Designing a minibinder against a BRCT domain-containing protein from Actinopolyspora

The surface this binder covers is a compact patch on a BRCT domain-containing protein from Actinopolyspora. It runs from a short helical stretch bearing aspartates, through a loop, into a helix that mixes small and nonpolar residues with arginines. The binder is a helical minibinder of 77 residues.

Target sequence, possibly one domain of the full protein: MYFNGTTILLIGGSAELEKFREWARRSGFRLAGRVGPEVRYVIADEDVLDGSCTPEQGRMLARARGSGLECLSPATGQSCLRMLLEGRTPEVGRSGTVLTGGR

Starting binder: DFFRWLAEIAERNIRRLEEMGEYELARALRERKRRILELAARGYEERAERRLFALVRIARRRVKRRRRRRRRRRRRR

Structure prediction before any mutation:
């Protein structure tokens, strides 16, 4: 079956996020360079989520949140995206925790 | 919007400073935040935004520095 990758946006520059980027690319996800209508998930470094970021990173995060997107840590994001690869629809809780559901 | 996000992040980091016992600094940063919000309400939105971003960075940097020092002290015991 041909997998049409979900588009995600990554914000940050940590080594952890770079590993996440490579994993996502290998898994078939599309990587956007900015917030846009095609973006379904945002994954950002924990430091960026807490305000240790450049102004551009913060503005991008805020724009994504204003568009209704949840901004996830790399760990939560990986769990979320793995569920997508398994054919499930992840639900992200208020704390950014992926809610476990049946397949 | 960016300003609302900055206000949320500032408050989160100030609360973390209180949890770490930095009550004097947290009080000072909250007062500064209040004045920045007043500046925005008076129509100086871009200036308020820049000041709020700077406040967030100050608060966050202190939180990270305090966490590193606490971890090192616990290990040495």
């Amino acid at each position: 079956m041909y997998f049409n990758g979900t588009t995600i946006l990554l914000i940050g520059g940590s080594a952890e996020l770079e590993k996440f980027r490579e994993w996502a690319r290998r898994s078939g996800f599309r990587l956007a360079g900015r917030v846009g209508p095609e973006v379904r998930y945002v994954i950002a470094d924990e430091d960026v989520l807490d305000g240790s970021c450049t102004p551009e990173q913060g503005r991008m995060l805020a724009r994504a949140r204003g568009s209704g997107l949840e901004c996830l840590s790399p760990a939560t994001g990986q769990s979320c995206l793995r569920m997508l690869l398994e054919g499930r629809t992840p639900e992200v809780g208020r704390s950014g925790t992926v809610l476990t559901g049946g397949r | 919007d960016f300003f609302r996000w900055l206000a949320e992040i500032a408050e989160r980091n100030i609360r973390r400073l209180e949890e770490m016992g930095e009550y004097e600094l947290a009080r000072a940063l909250r007062e500064r935040k209040r004045r920045i919000l007043e500046l925005a309400a008076r129509g100086y939105e871009e200036r308020a935004e820049r000041r709020l971003f700077a406040l967030v960075r100050i608060a966050r940097r202190r939180v990270k520095r305090r966490r590193r020092r606490r971890r090192r002290r616990r290990r040495r015991r």

The binder lays its first and third helices across target residues Asp47 to Arg65. Each variant is made from the running best and compared with it. All structures here are computed, and every gain, loss or lack of change is likewise an estimate rather than a measurement.

Q: In the binder's first helix, Arg12 forms a salt bridge with target Asp50 and a hydrogen bond to the backbone of target Leu49. What does R12D do?

A: Predicted affinity falls sharply, and the binder has no reliable placement on the target. Aspartate cannot donate that hydrogen bond and probably repels Asp50. The starting design remains the running best.

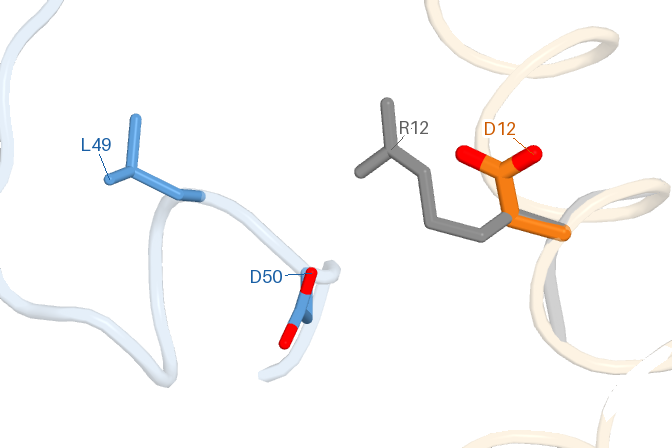
R12D laid onto the earlier design's pose near target Leu49 and Asp50, with the old side chain gray, the new one orange and target residues blue. Only one of the repeated predictions is pictured each time, with dashes for its possible hydrogen bonds; the description keeps to bonds found in a majority of the models.

Q: Arg60, in the binder's third helix, forms salt bridges with target Asp47 and Asp50 and rests against Asp50 and Ser52. How does R60Y fare?

A: The variant is predicted to bind more tightly and becomes the running best. Tyr60 hydrogen-bonds to Asp47 and lies against Asp47, Asp50 and Ser52. The ring's fit and its hydroxyl seem to outweigh the lost charge pairing.

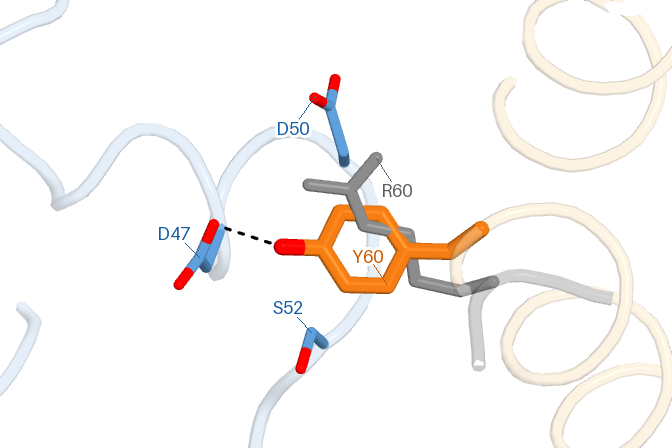
R60Y with target Asp47, Asp50 and Ser52.

Q: Binder Arg16, in the first helix, pairs with target Asp50, while Tyr60 covers target Asp47, Asp50 and Ser52. What follows from R16E with Y60N?

A: There is a large fall in predicted affinity, with no dependable pose, so neither substitution is kept. Glutamate may repel Asp50, and asparagine may be too short to replace the ring, but their effects cannot be separated.

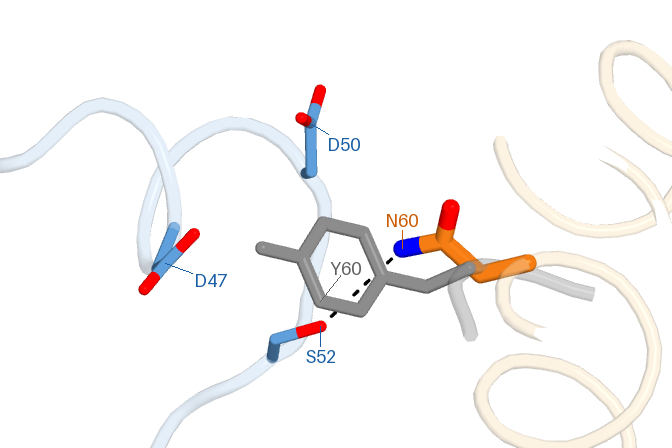
Y60N with target Asp47, Asp50 and Ser52.

Q: Phe53, in the binder's third helix, sits against target Cys53, Thr54 and Pro55, where the loop meets the helix. What happens with F53M?

A: This variant is predicted to bind far more weakly and is dropped. Its position on the target is uncertain. Methionine is also nonpolar, so the loss suggests that the flat shape of a ring matters here.

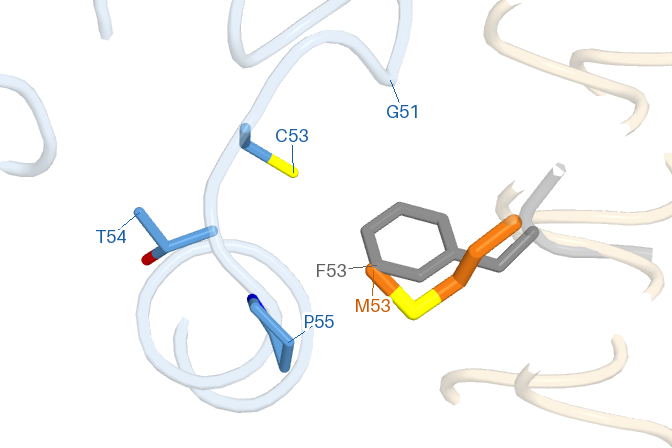
F53M with target Gly51, Cys53, Thr54 and Pro55.

Q: Binder Arg16 has its salt bridge to target Asp50, and Val56, in the third helix, touches target Gly51. What do R16N and V56Y do together?

A: Predicted affinity falls steeply, no convincing complex emerges, and the running best stands. Losing the charge at position 16, crowding the target loop with tyrosine, or both could be responsible.

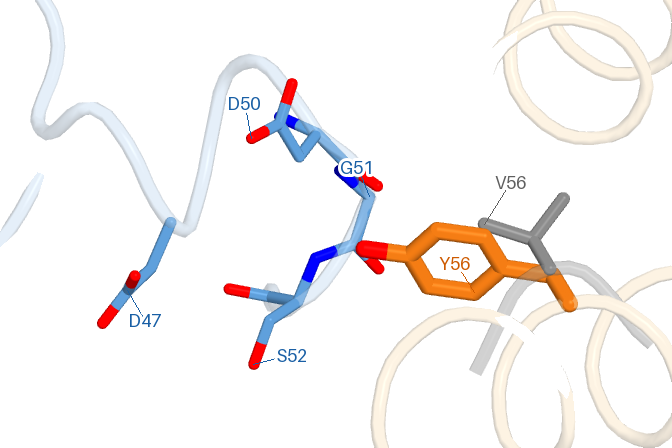
V56Y laid onto the earlier design's pose near target Asp47, Asp50, Gly51 and Ser52.

Q: In the binder's first helix, Arg4 has no lasting target contact, and Asn13 hydrogen-bonds to the backbone of target Asp50. What comes of R4E with N13H?

A: Predicted affinity rises, and both substitutions join R60Y in the running best. His13 keeps the backbone bond and also presses against Asp50, while Glu4 still makes no steady contact. Elsewhere, binder Trp5 gains contact with target Gly51, but target Asp47 loses its packing with Tyr60 and its salt bridge with binder Lys64. The histidine's added packing is a plausible cause, though neither substitution is tested alone.

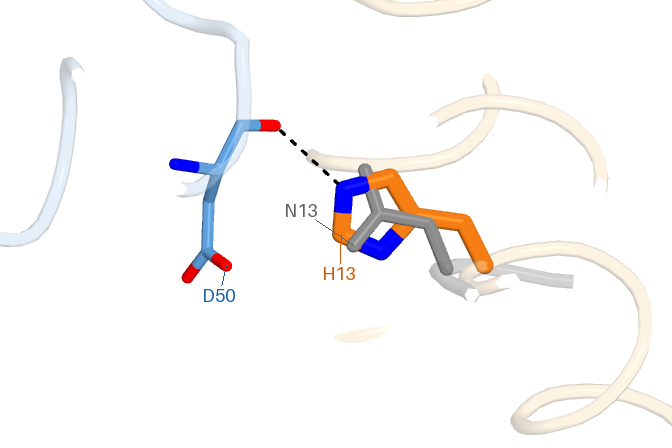
N13H with target Asp50.

Q: Binder Glu8, in the first helix, forms a salt bridge with target Arg65. Tyr60 hydrogen-bonds to target Asp47 and touches Asp50 and Ser52. How does E8W with Y60K compare?

A: Much weaker binding is predicted, and the pair is discarded. Trp8 only grazes Arg65. Lys60 forms a salt bridge with Asp47, hydrogen-bonds to Ser52 and still touches Asp50 and Ser52. The cost may lie in losing Glu8's charge pairing, the tyrosine ring, or both.

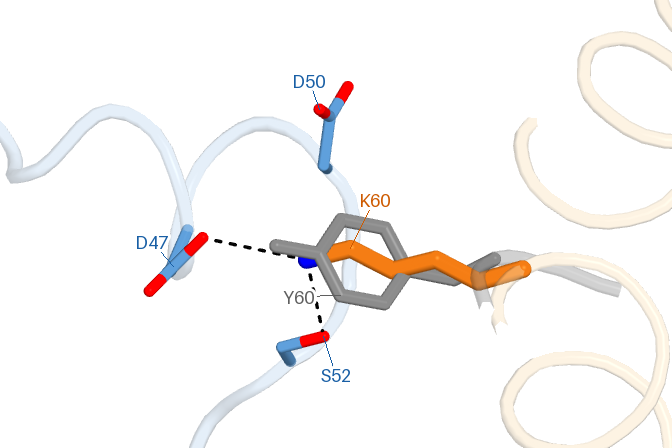
Y60K with target Asp47, Asp50 and Ser52.

Q: Phe2, early in the binder's first helix, lies on Gly58, Arg59 and Ala62 of the target helix, and Val56 meets target Gly51. What is the effect of F2I with V56R?

A: Predicted affinity falls a long way, leaving the running best unchanged. No trustworthy pose is found. Branched isoleucine may fit the helix poorly, and arginine may be too large beside Gly51, but either could dominate.

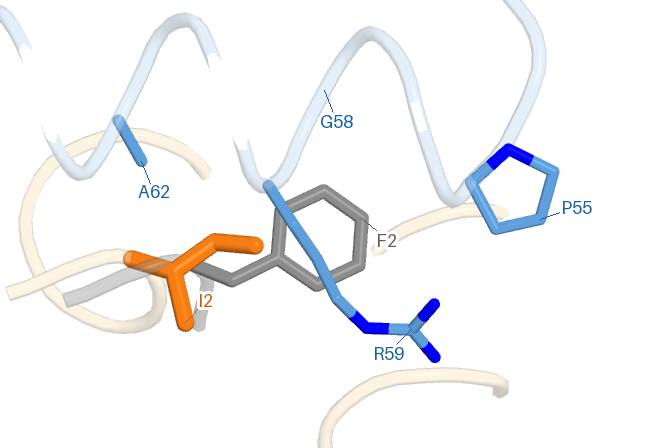
F2I with target Pro55, Gly58, Arg59 and Ala62.

Q: Asp1, just ahead of the binder's first helix, only brushes target Ala62. What does D1R bring?

A: The variant is predicted to bind more weakly and is set aside. Arg1 has the same faint contact with Ala62, so the contacts do not explain the loss.

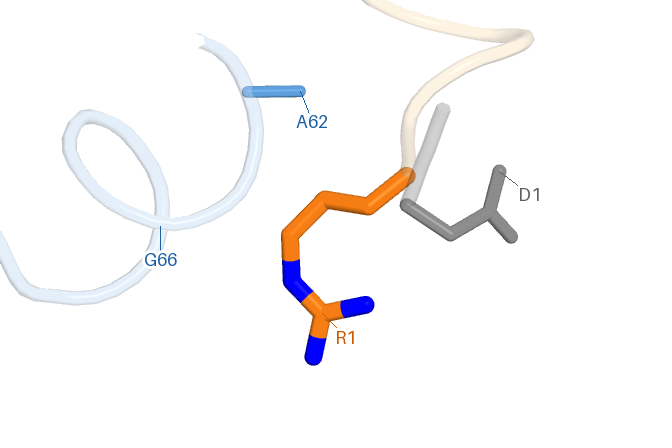
D1R with target Ala62 and Gly66.

Q: Ala54, in the binder's third helix, makes no consistent contact with the target. What happens with A54E?

A: Predicted affinity is essentially unchanged, and the running best keeps alanine. Glu54 does not engage the target either, which probably explains why the charge is tolerated.

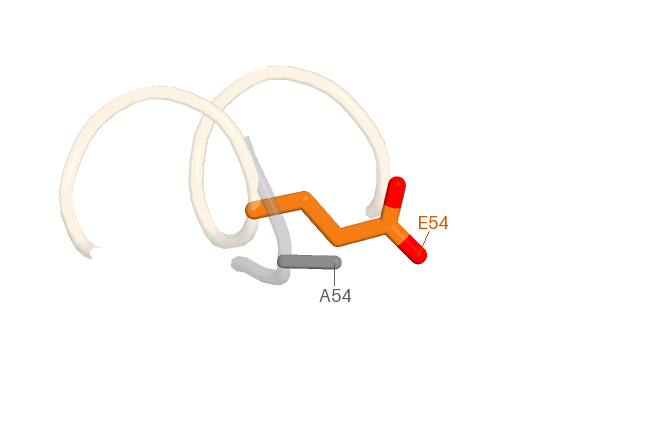
A54E, with no target residue near enough to be drawn.

Q: Trp5, in the binder's first helix, spans Gly51 and Cys53 in the target loop and Gly58, Leu61, Ala62 and Arg65 in the target helix. How does W5L fare?

A: Predicted affinity falls heavily, with no clear placement for the binder, so Trp5 stays. Leucine is probably too small to reach across both loop and helix as the broad indole ring does.

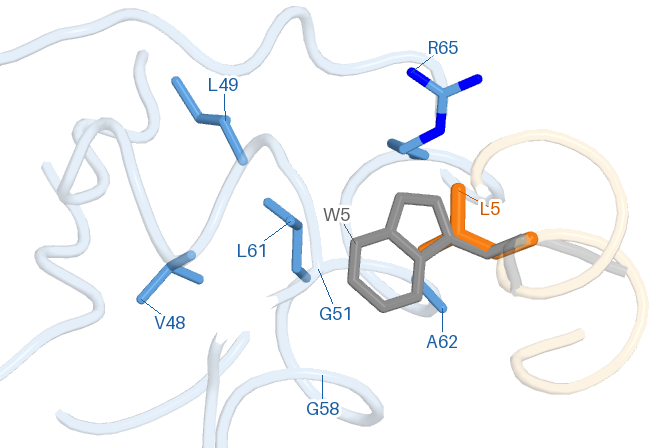
W5L laid onto the earlier design's pose near target residues including Gly51, Gly58, Leu61, Ala62 and Arg65.

Q: Binder Phe2 rests on target Gly58, Arg59 and Ala62. What does F2L do?

A: Weaker binding is predicted, and Phe2 is retained. Leu2 touches the same residues, but binder Trp5 loses contact with Gly58 and Ala62, and binder Phe53 with target Cys53. The ring at position 2 may help seat the other interface side chains.

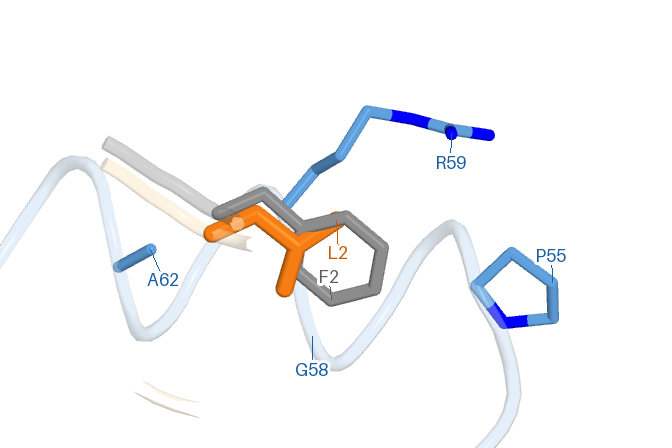
F2L with target Pro55, Gly58, Arg59 and Ala62.

Q: Binder Glu8 pairs with target Arg65, while His13 lies against target Asp50 and hydrogen-bonds to its backbone. What results from E8R with H13F?

A: The variant is predicted to bind far more weakly, lacks a reliable pose and is not kept. Arg8 would probably repel Arg65, and the phenylalanine side chain cannot form a hydrogen bond. How much each contributes is unknown.

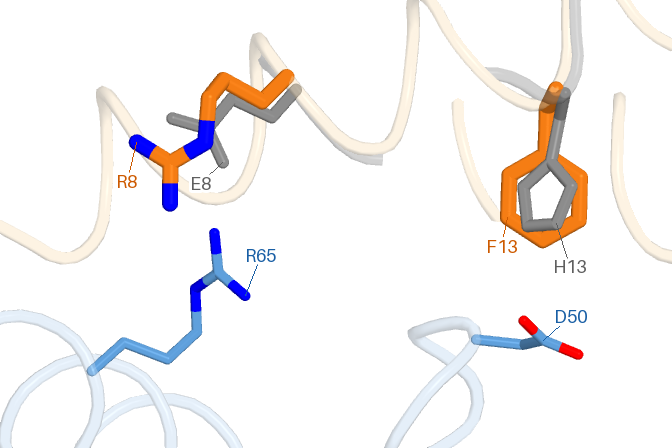
H13F and E8R laid onto the earlier design's pose near target Asp50 and Arg65.

Q: In the running best, binder Phe53 contacts target Cys53 and Pro55. How does F53V compare?

A: Predicted affinity falls greatly, and the substitution is rejected. Val53 has no steady hold on the target, probably because it is too short to reach the surface the ring covers.

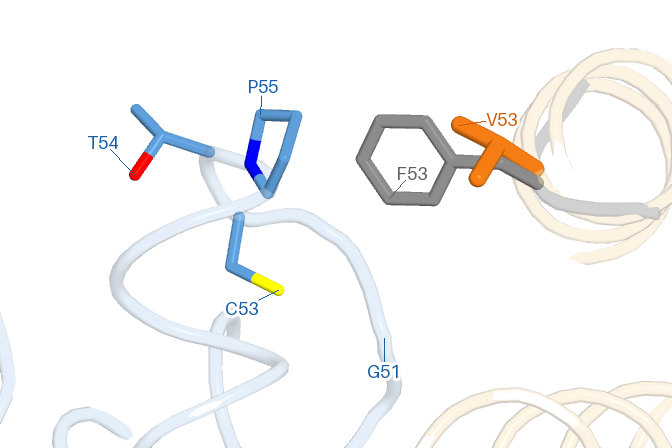
F53V with target Gly51, Cys53, Thr54 and Pro55.

Q: Binder Val56 sits against target Gly51. What does V56Y do on its own?

A: Far weaker binding is predicted, with no settled pose, and Val56 remains. In this background, tyrosine is enough to cause a large loss without R16N. Glycine lets a partner come close to the target backbone, which likely leaves little room for a bulky side chain.

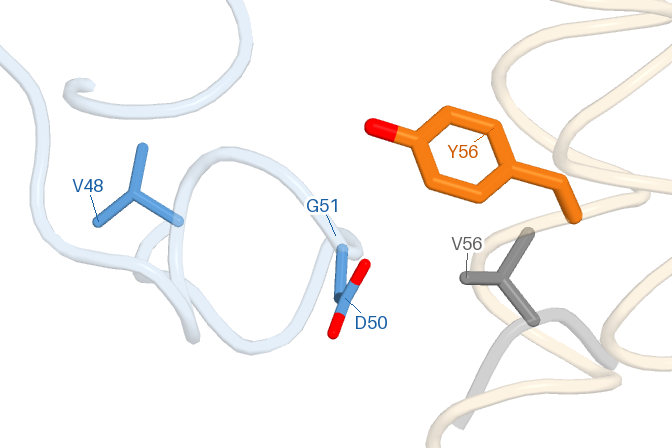
V56Y with target Val48, Asp50 and Gly51.

Q: The ring of binder Phe53 lies on target Cys53 and Pro55. What is the effect of F53H?

A: Predicted affinity rises, making this the running best. His53 keeps that packing and adds hydrogen bonds to the backbone of target Gly51 and Cys53, while binder Phe2 gains contact with target Pro55. Histidine appears to supply the flat ring that methionine and valine lack, along with polar atoms suited to the loop's backbone.

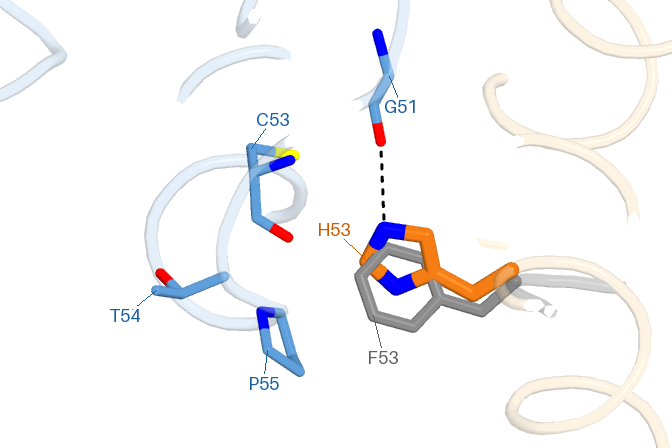
F53H with target Gly51, Cys53, Thr54 and Pro55.

The best design overall carries R4E, N13H, F53H and R60Y, and is predicted to bind far more tightly than the starting binder.

Final binder: DFFEWLAEIAERHIRRLEEMGEYELARALRERKRRILELAARGYEERAERRLHALVRIAYRRVKRRRRRRRRRRRRR

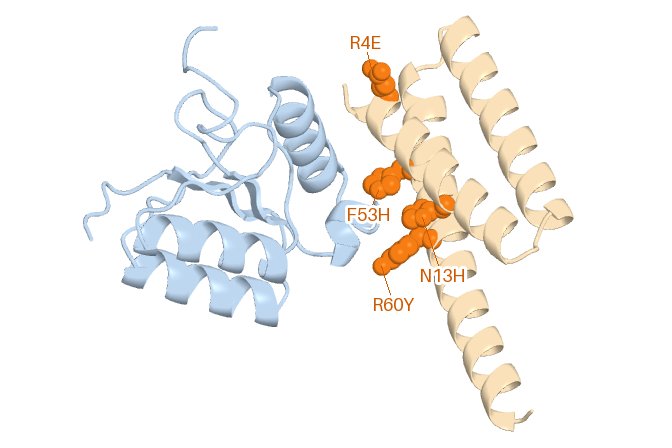
The final complex, with the target pale blue, the binder pale orange and side chains that differ from the start as orange spheres.

Against the target helix, the predictions favor broad aromatic side chains, namely binder Phe2 and Trp5, with Glu8 and Glu49 opposite target Arg65 and Arg59 respectively. Around target Asp50 they favor positive charge and hydrogen bond donors, supplied by binder Arg12, Arg16 and His13. The evidence for positions 8, 13 and 16 comes only from paired substitutions. Glu49 is never varied, and neither are binder Ile9, which touches Asp50, and Arg57, which hydrogen-bonds to the backbone of target Cys53.

Along the target loop and the acidic stretch before it, the predictions favor rings that both pack and hydrogen-bond, binder His53 and Tyr60, with compact Val56 between them. They argue against an acidic residue at binder position 12, leucine in place of the rings at 2 and 5, a side chain without a ring at 53, and bulk at 56.